# Fitting a nanobody to a bromodomain surface

The site on this bromodomain-containing protein from Bilateria posed a mixed chemical problem. Its loops and helices placed aromatic and aliphatic side chains beside charged ones, so a binder had to cover greasy surface without leaving polar groups short of partners. All structures and effects on binding described here were computed, and none was tested experimentally.

Target sequence: MLNLLGEMECHEHAWPFLVPVNTKQFPQYRKVIKSPMDLSTIKRKLQDSSYKCKEEFAQDVRLIFSNCEEFNEDYSPVGRAGHTMRQFFELKWNQTEQ

Starting nanobody (VHH): QVQLVESGGGLVQSGDSLRLSCTASGRISSFPVMGWYRQAPGKRRELVADIWSSGETYYADSVKGRFTISRDNTKDTVYLQMNSLKPEDTAVYYCNAIGEIPYEYYWGKGTQVTVSS

In silico complex, binder last:
């Protein structure tokens, strides 16, 4: 899980998802997205042993991309980045799951 | 404070070319994505093209093969070369840049492009 998270953080399309959205600067985001998630938060939860199983980790990763789809149009730069990162995650996840 | 200034719009005939410029405060490479949107009367603003700091480009299907987005590394300027213009390309064209902070969007004031038949 930590290795996969590191690969995601290093991906060239990961930049929209590296840190939490600043809802003080962008309050419209808080009005639309009820459960924010980002890669830095997932990393902290891994380091704090907050996940009971790998499925809880995957749920948080998928939440990043669901939030991205909800807030962004698919053709937008951030929307496309979200689709690319989801495909990257699911491919790597399936390779480690079976 | 990022300021984006578009130029190069105008009135042209079908089949002509135009080159739009967008000059930004700061370096182009400091923005993960820069791009061009357009809005025709009565329509929603739509993405035309963007260019990523990695050099990756994206084009809307309606302009693919006719438009080219590029940047000048010696200036803070991004260009849109528009060839084989059609009346359907008539719109206000807006420069867009996305900052380092998620959803930190910057917009230019727009430049009019009018293509007569």

Numbering is sequential along each chain and follows no antibody scheme.

In the starting model, binder P32, V33, W52 and I98 gathered around target W15, while binder D50 formed a salt bridge with target R80. In CDR3, binder Y103 lay among target V21, Y29, F71, N72 and V78. A script chose the replacements, and each trial was built on and compared with the current lead, initially the starting design.

## Trial 1: W52T, S54G, Y103P

After W52T, S54G and Y103P, the predicted interface was far less stable. In CDR2, binder T52 lost the tryptophan's contacts with target H13, W15, P77 and A81. Binder P103 traded the tyrosine's partners for target W15, and the pose shifted. Removing both large rings may have left too much surface uncovered.

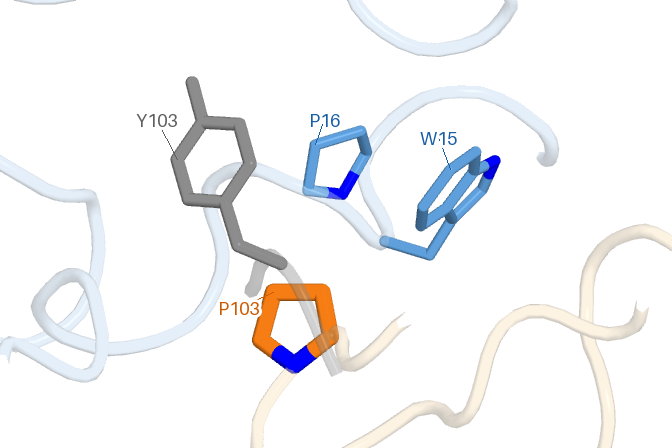
Y103P near target W15 and P16, with the old binder laid onto the new pose (old side chain gray, new orange, target residues blue). These views use one predicted model apiece and draw its polar contacts as dashes; only those that persist from model to model count as bonds in the text.

## Trial 2: W52E, S54G

Next to the current lead, the W52E, S54G variant was predicted to bind better. Binder E52 exchanged broad ring packing for a hydrogen bond to target H13, while G54 gave up a faint contact with target E12. A polar partner may have suited the histidine, although neither replacement was tested alone. Both were carried forward.

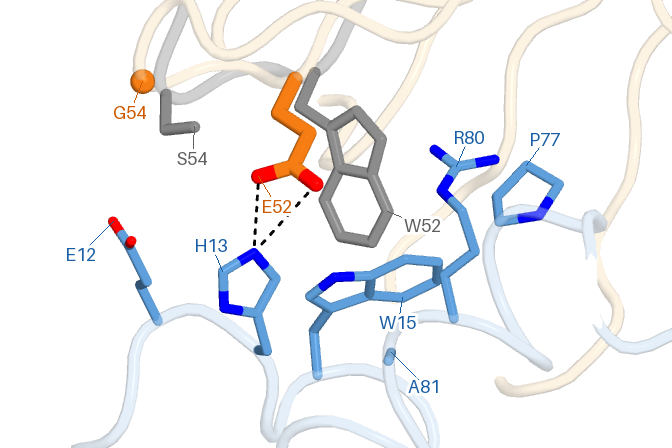
W52E and S54G with target E12, H13, W15 and P77.

## Trial 3: Y58W, Y103N, Y105R

Y58W, Y103N and Y105R made predicted binding much weaker. Binder N103 still reached target V21 and F26 but lost Y29, F71, V78 and the hydrogen bond to N72. New contacts from binder W58 to target Y75, and from binder R105 to target Q25 and F26, apparently could not compensate.

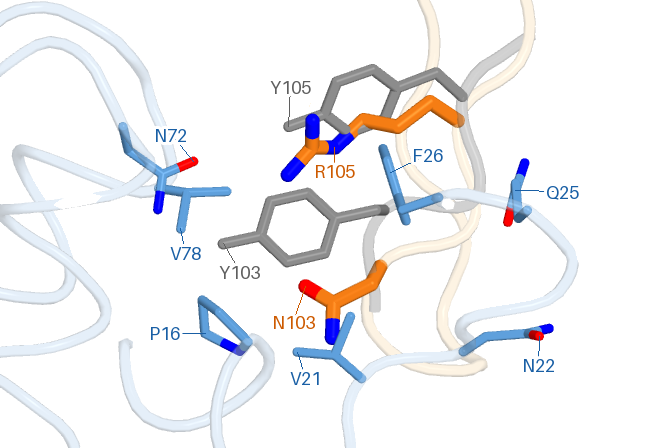
Y103N and Y105R with target V21, Q25, F26 and N72.

## Trial 4: D50N, Y58N, G99S, Y103F

When D50N, Y58N, G99S and Y103F went into the binder, predicted affinity fell sharply. No reliable pose emerged, so contacts could not explain the loss. Chemically, the set removed both the charge that had paired with target R80 and the hydroxyl of binder Y103.

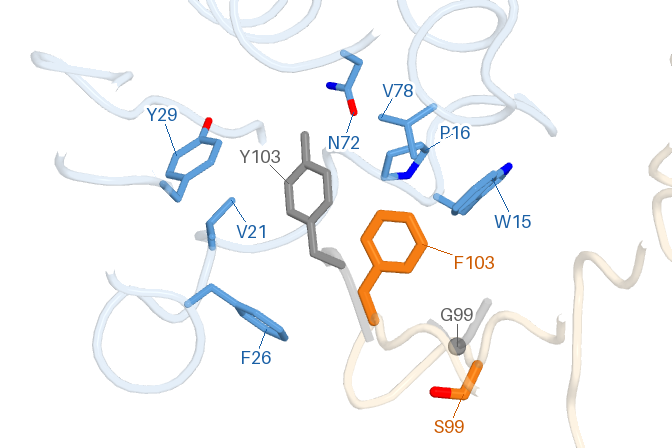
Y103F and G99S laid onto the earlier design's pose, near target W15, F26 and N72.

## Trial 5: E52W, S53R, G54S

With E52W, S53R and G54S, the modelled interface was about as stable as before. Binder W52 regained its original packing in place of the hydrogen bond to target H13, and binder R53 found no lasting partner. The contacts did not explain why reversing trial 2 cost so little with R53 present. The current lead stayed.

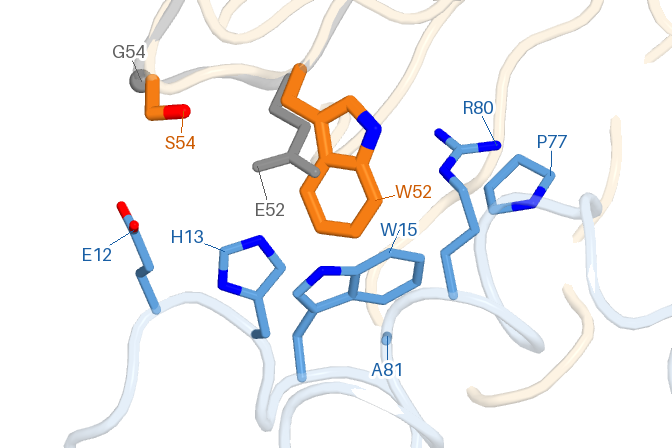
E52W and G54S with target E12, H13, W15 and P77.

## Trial 6: V33T, D50W, I98V

The V33T, D50W, I98V variant was predicted to bind far worse than the current lead. Its placement was uncertain. Possible causes included losing the salt bridge to target R80 and offering target W15 and P77 smaller or more polar neighbours.

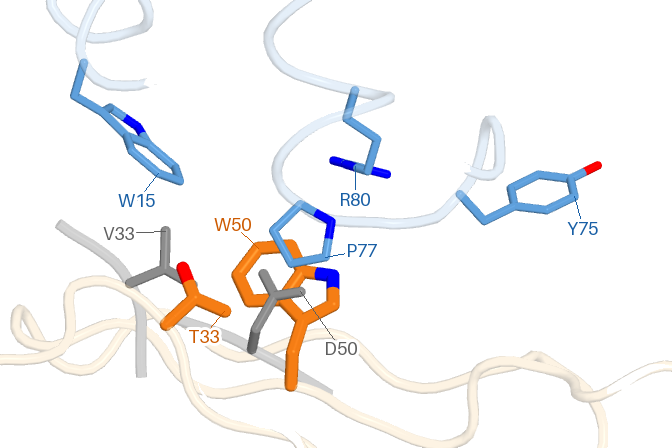
D50W and V33T with target W15, P77 and R80.

## Trial 7: E52V, Y58E, E100I, Y105Q

E52V, Y58E, E100I and Y105Q greatly weakened computed binding. The model gave no dependable geometry to inspect. However, valine could not supply a side-chain hydrogen bond to target H13, and glutamate lacked the ring that binder Y58 had rested against target R80.

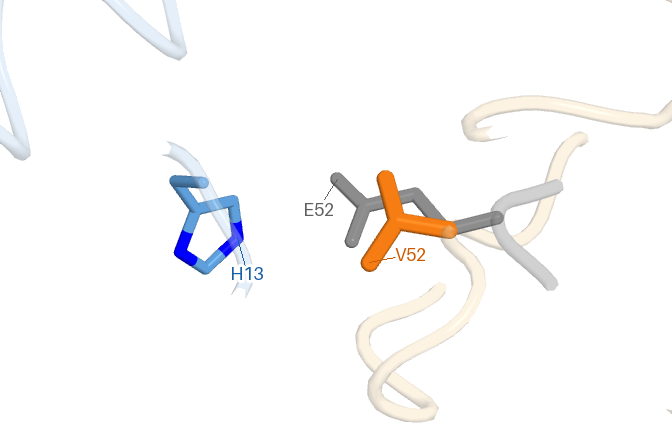
E52V beside target H13.

## Trial 8: D50W, E52Q, E100F

With D50W, E52Q and E100F in the binder, expected affinity dropped steeply. Binder W50 lay against target S76, P77 and R80 and hydrogen-bonded to the Y75 backbone. Binder Q52 kept the bond to target H13, and binder F100 met target W15. Target R80 switched its salt bridge to binder E56 and lost contact with binder Y58, suggesting that the added bulk disturbed a favorable arrangement.

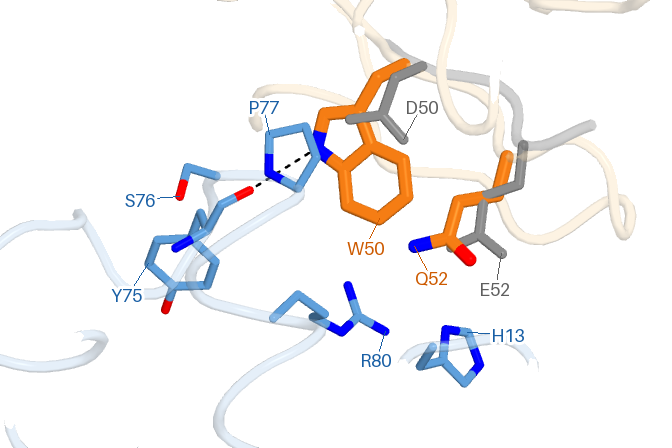
D50W and E52Q with target H13, Y75, P77 and R80.

## Trial 9: Y103F, E104G

After Y103F and E104G, the predicted interface was much less stable. Binder F103 retained only target F26 and V78, losing the hydrogen bond to N72, and binder P102 left target V19. The tyrosine hydroxyl may have held the ring in place, though glycine could also have loosened the loop.

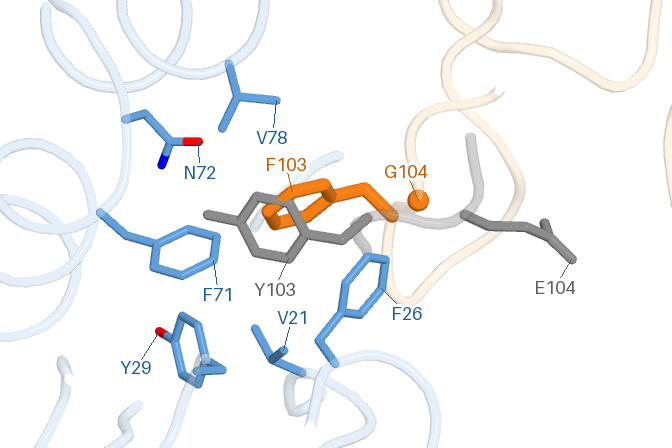
Y103F and E104G with target F26, Y29, N72 and V78.

## Trial 10: E104R, Y105D

Against the current lead, the E104R, Y105D variant was predicted to bind far worse. The original residues had only grazed target F26, N72 and V78, and the variant could not be placed reliably. The contacts left this large effect unexplained.

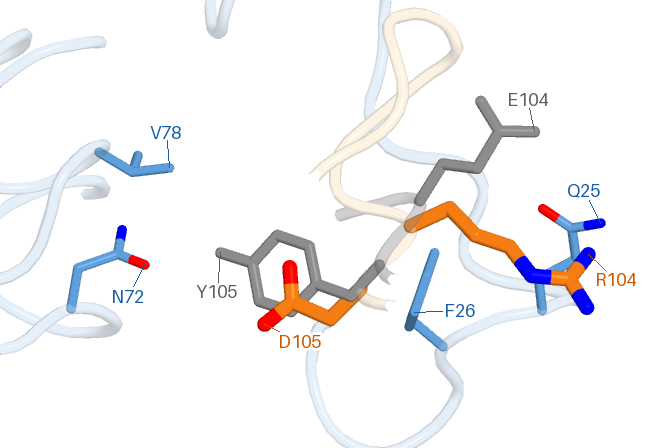
E104R and Y105D with target Q25, F26, N72 and V78.

## Trial 11: D50E, I98L, P102A, E104Q

D50E, I98L, P102A and E104Q made modelled binding much weaker. Despite the mild chemistry, no trustworthy pose resulted. The acid's reach toward target R80, the branching against target W15 and P77, or loop stiffness beside target V19 could each have mattered.

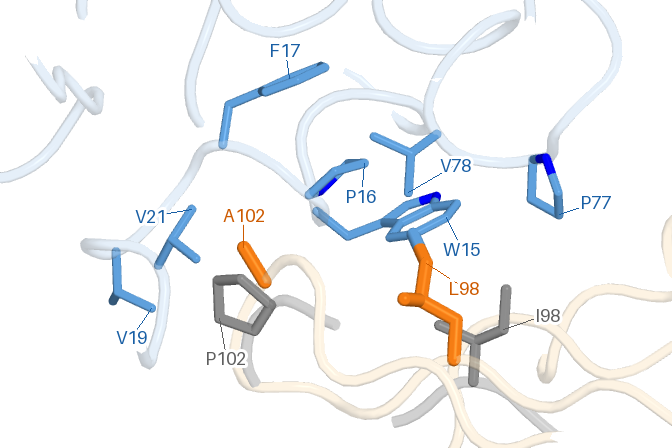
P102A and I98L with target W15, V19, V21 and P77.

## Trial 12: E52F, P102S, E104L

When E52F, P102S and E104L were introduced, predicted affinity fell. Binder F52 leaned on target H13 and P77 without the former hydrogen bond. Binder S102 made the opposite trade, leaving target V19 and V21 for a hydrogen bond to the P16 backbone. Either exchange could have been unfavorable.

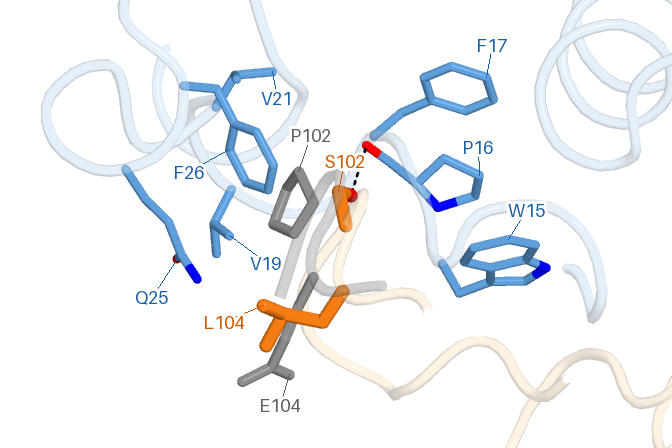
P102S and E104L with target P16, V19, V21 and F26.

## Trial 13: Y58T, Y103Q

Following Y58T and Y103Q, the computed interface was far less stable. The pose was unresolved. Plausibly, the smaller polar side chains could not replace the rings that had covered target R80 and the patch around target F26, Y29 and F71.

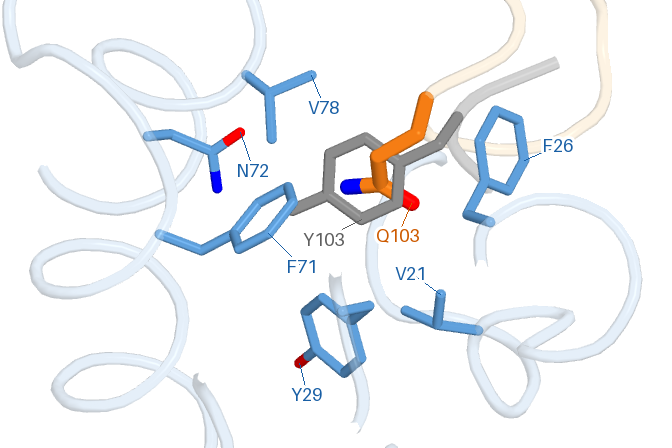
Y103Q with target F26, Y29, F71 and N72.

## Trial 14: P32H, M34I, Y103P

Next to the current lead, the P32H, M34I, Y103P variant was predicted to bind better. The pose shifted, with binder P103 meeting target W15 and forming a backbone hydrogen bond to target Q25. Binder I101 gained target W15 and L18, and binder E52 gained a salt bridge to target R80. Binder H32 stayed against target W15, while binder I34 had no stable contact.

Y103P had also appeared in the losing variant of trial 1, where binder T52 could form no such bridge. Its value therefore seemed to depend on the accompanying residues. All three replacements were carried forward.

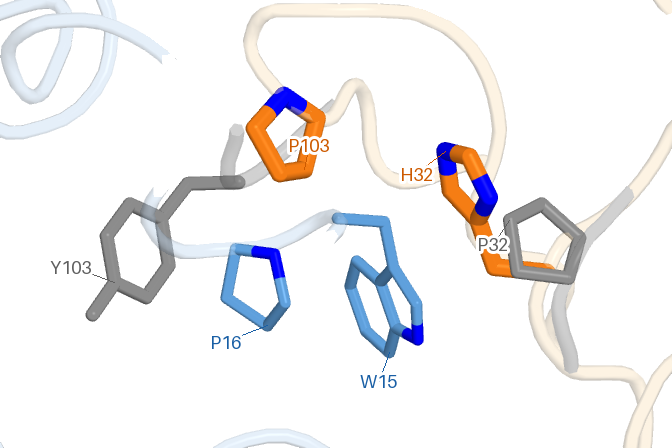
Y103P and P32H near target W15 and P16, with the old binder laid onto the new pose.

## Trial 15: I98S, Y105W

I98S and Y105W made predicted binding far weaker. No convincing pose was found. Serine may have left target W15 and P77 poorly covered, or tryptophan may have crowded target F26, which binder Y105 had contacted in the current lead.

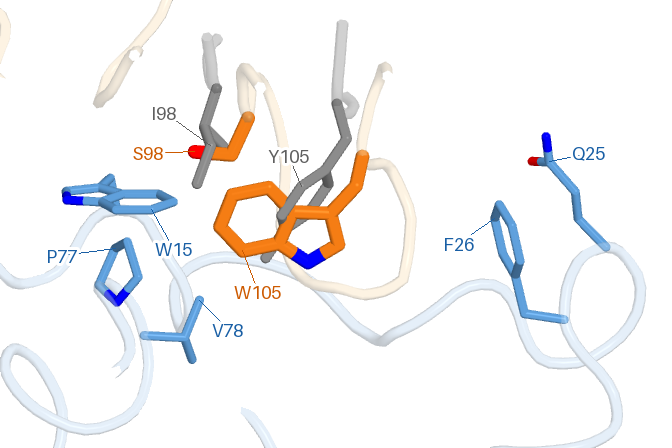
Y105W and I98S with target W15, F26 and P77.

## Trial 16: H32F, S53R, E104Q, Y105F

When H32F, S53R, E104Q and Y105F entered the binder, predicted affinity rose. Binder F32 and F105 kept the contacts with target W15 and F26, respectively, and their less polar rings may have suited these aromatic partners. Binder R53 brushed target E12, perhaps easing that residue's new proximity to the like-charged binder E52. Binder Q104 lost a hydrogen bond to target Q25. Their effects could not be separated, and all four were carried forward.

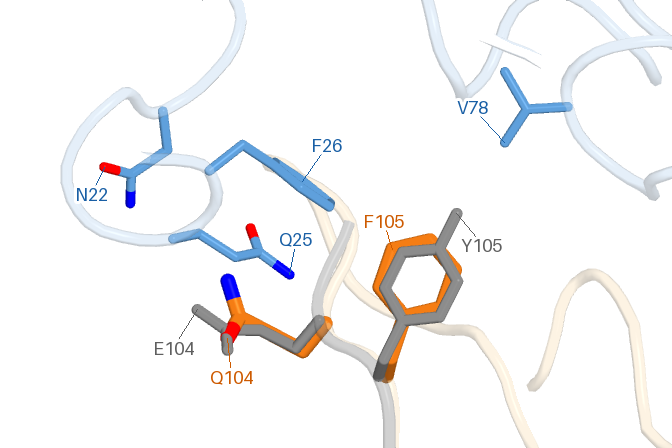
Y105F and E104Q with target Q25 and F26.

## Trial 17: I98F, P102V, P103H, Q104Y

After I98F, P102V, P103H and Q104Y, the modelled interface was much less stable. Binder F98 kept target W15 but exchanged P77 for V78. Binder H103 moved from target W15 to V21 and F26, losing the backbone bond to Q25, and binder I101 lost target W15 and L18. The bulkier CDR3 apparently fitted less closely around the tryptophan.

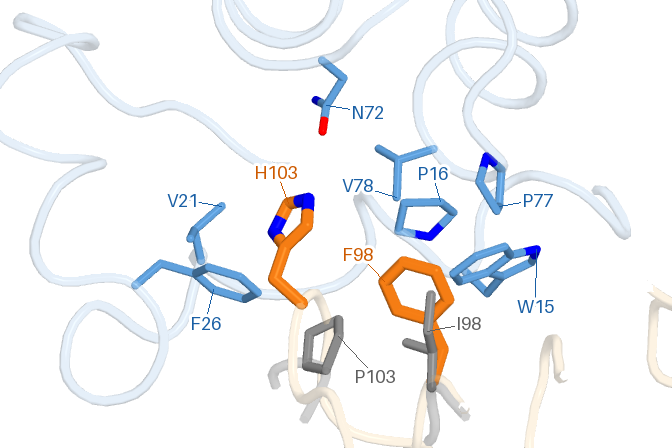
P103H and I98F near target W15, F26 and P77, with the old binder laid onto the new pose.

## Trial 18: V33M, I98K, P103H

The V33M, I98K, P103H variant was expected to bind far worse than the current lead. Its geometry was too uncertain to assign contacts. All three original residues had touched target W15, and a lysine charge would probably be costly to bury there.

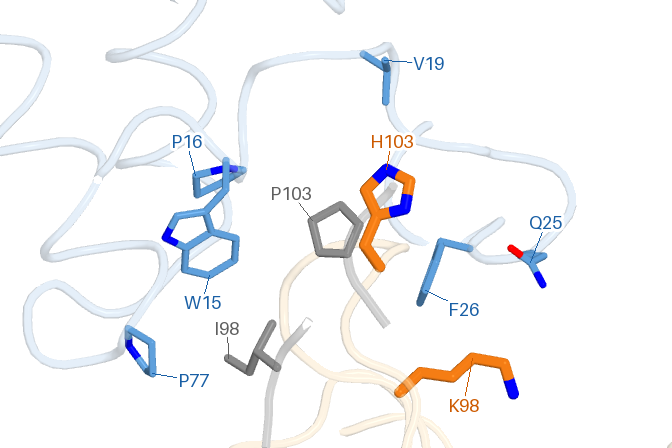
P103H and I98K with target W15, Q25 and P77.

## Trial 19: F32P, E52S, F105T

F32P, E52S and F105T made computed binding much weaker. Binder S52 hydrogen-bonded to target E12 but lost H13 and the salt bridge to R80. Binder T105 no longer reached target F26, and binder I101 lost target W15, L18 and V19. Although binder P32 still met target W15, the damage appeared to span both polar and nonpolar contacts.

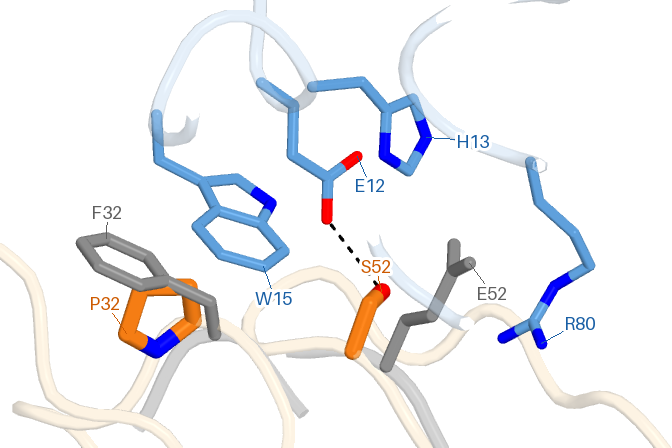
E52S and F32P with target E12, H13, W15 and R80.

## The resulting design and what the target favored

The best design overall came from trial 16 and was predicted to bind far better than the start, with a confidently modelled interface. Relative to the start, it carried P32F, M34I, W52E, S53R, S54G, Y103P, E104Q and Y105F.

Final sequence: QVQLVESGGGLVQSGDSLRLSCTASGRISSFFVIGWYRQAPGKRRELVADIERGGETYYADSVKGRFTISRDNTKDTVYLQMNSLKPEDTAVYYCNAIGEIPPQFYWGKGTQVTVSS

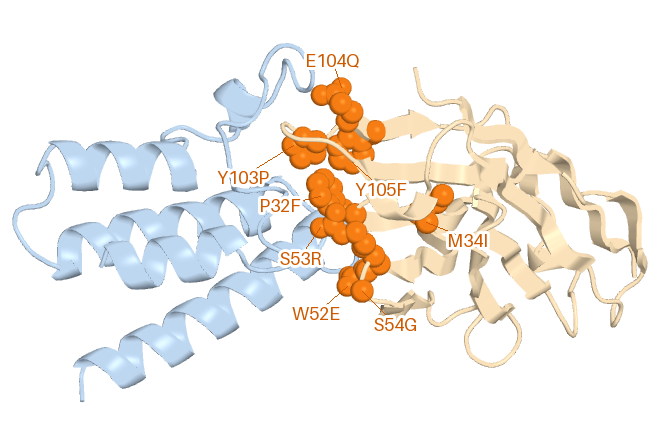
The whole final complex, with the target pale blue, the binder pale orange and side chains that differ from the start as orange spheres.

The predictions favored a nonpolar enclosure for target W15, built from binder F32, V33, I98, I101 and P103. Binder I101 and P102 extended this cover to target V19, and binder F105 supplied a ring for target F26. The preference at binder position 103 depended on the pose: tyrosine bonded to target N72 in the original one, while proline sat against target W15 in the shifted one.

On the polar side, the predictions favored acids at binder positions 50 and 52 for target R80, with E52 also bonding to target H13. Binder Y58 added a ring against target Y75 and R80.

Because replacements always came in groups, the cautions remained inferences. Every variant that altered binder V33, D50, Y58, I98 or P102 fared worse, even with conservative chemistry. The predictions thus favored keeping those residues, and avoiding charge, polarity or extra bulk at position 98, a longer or neutral side chain at 50, and the loss of the ring at 105.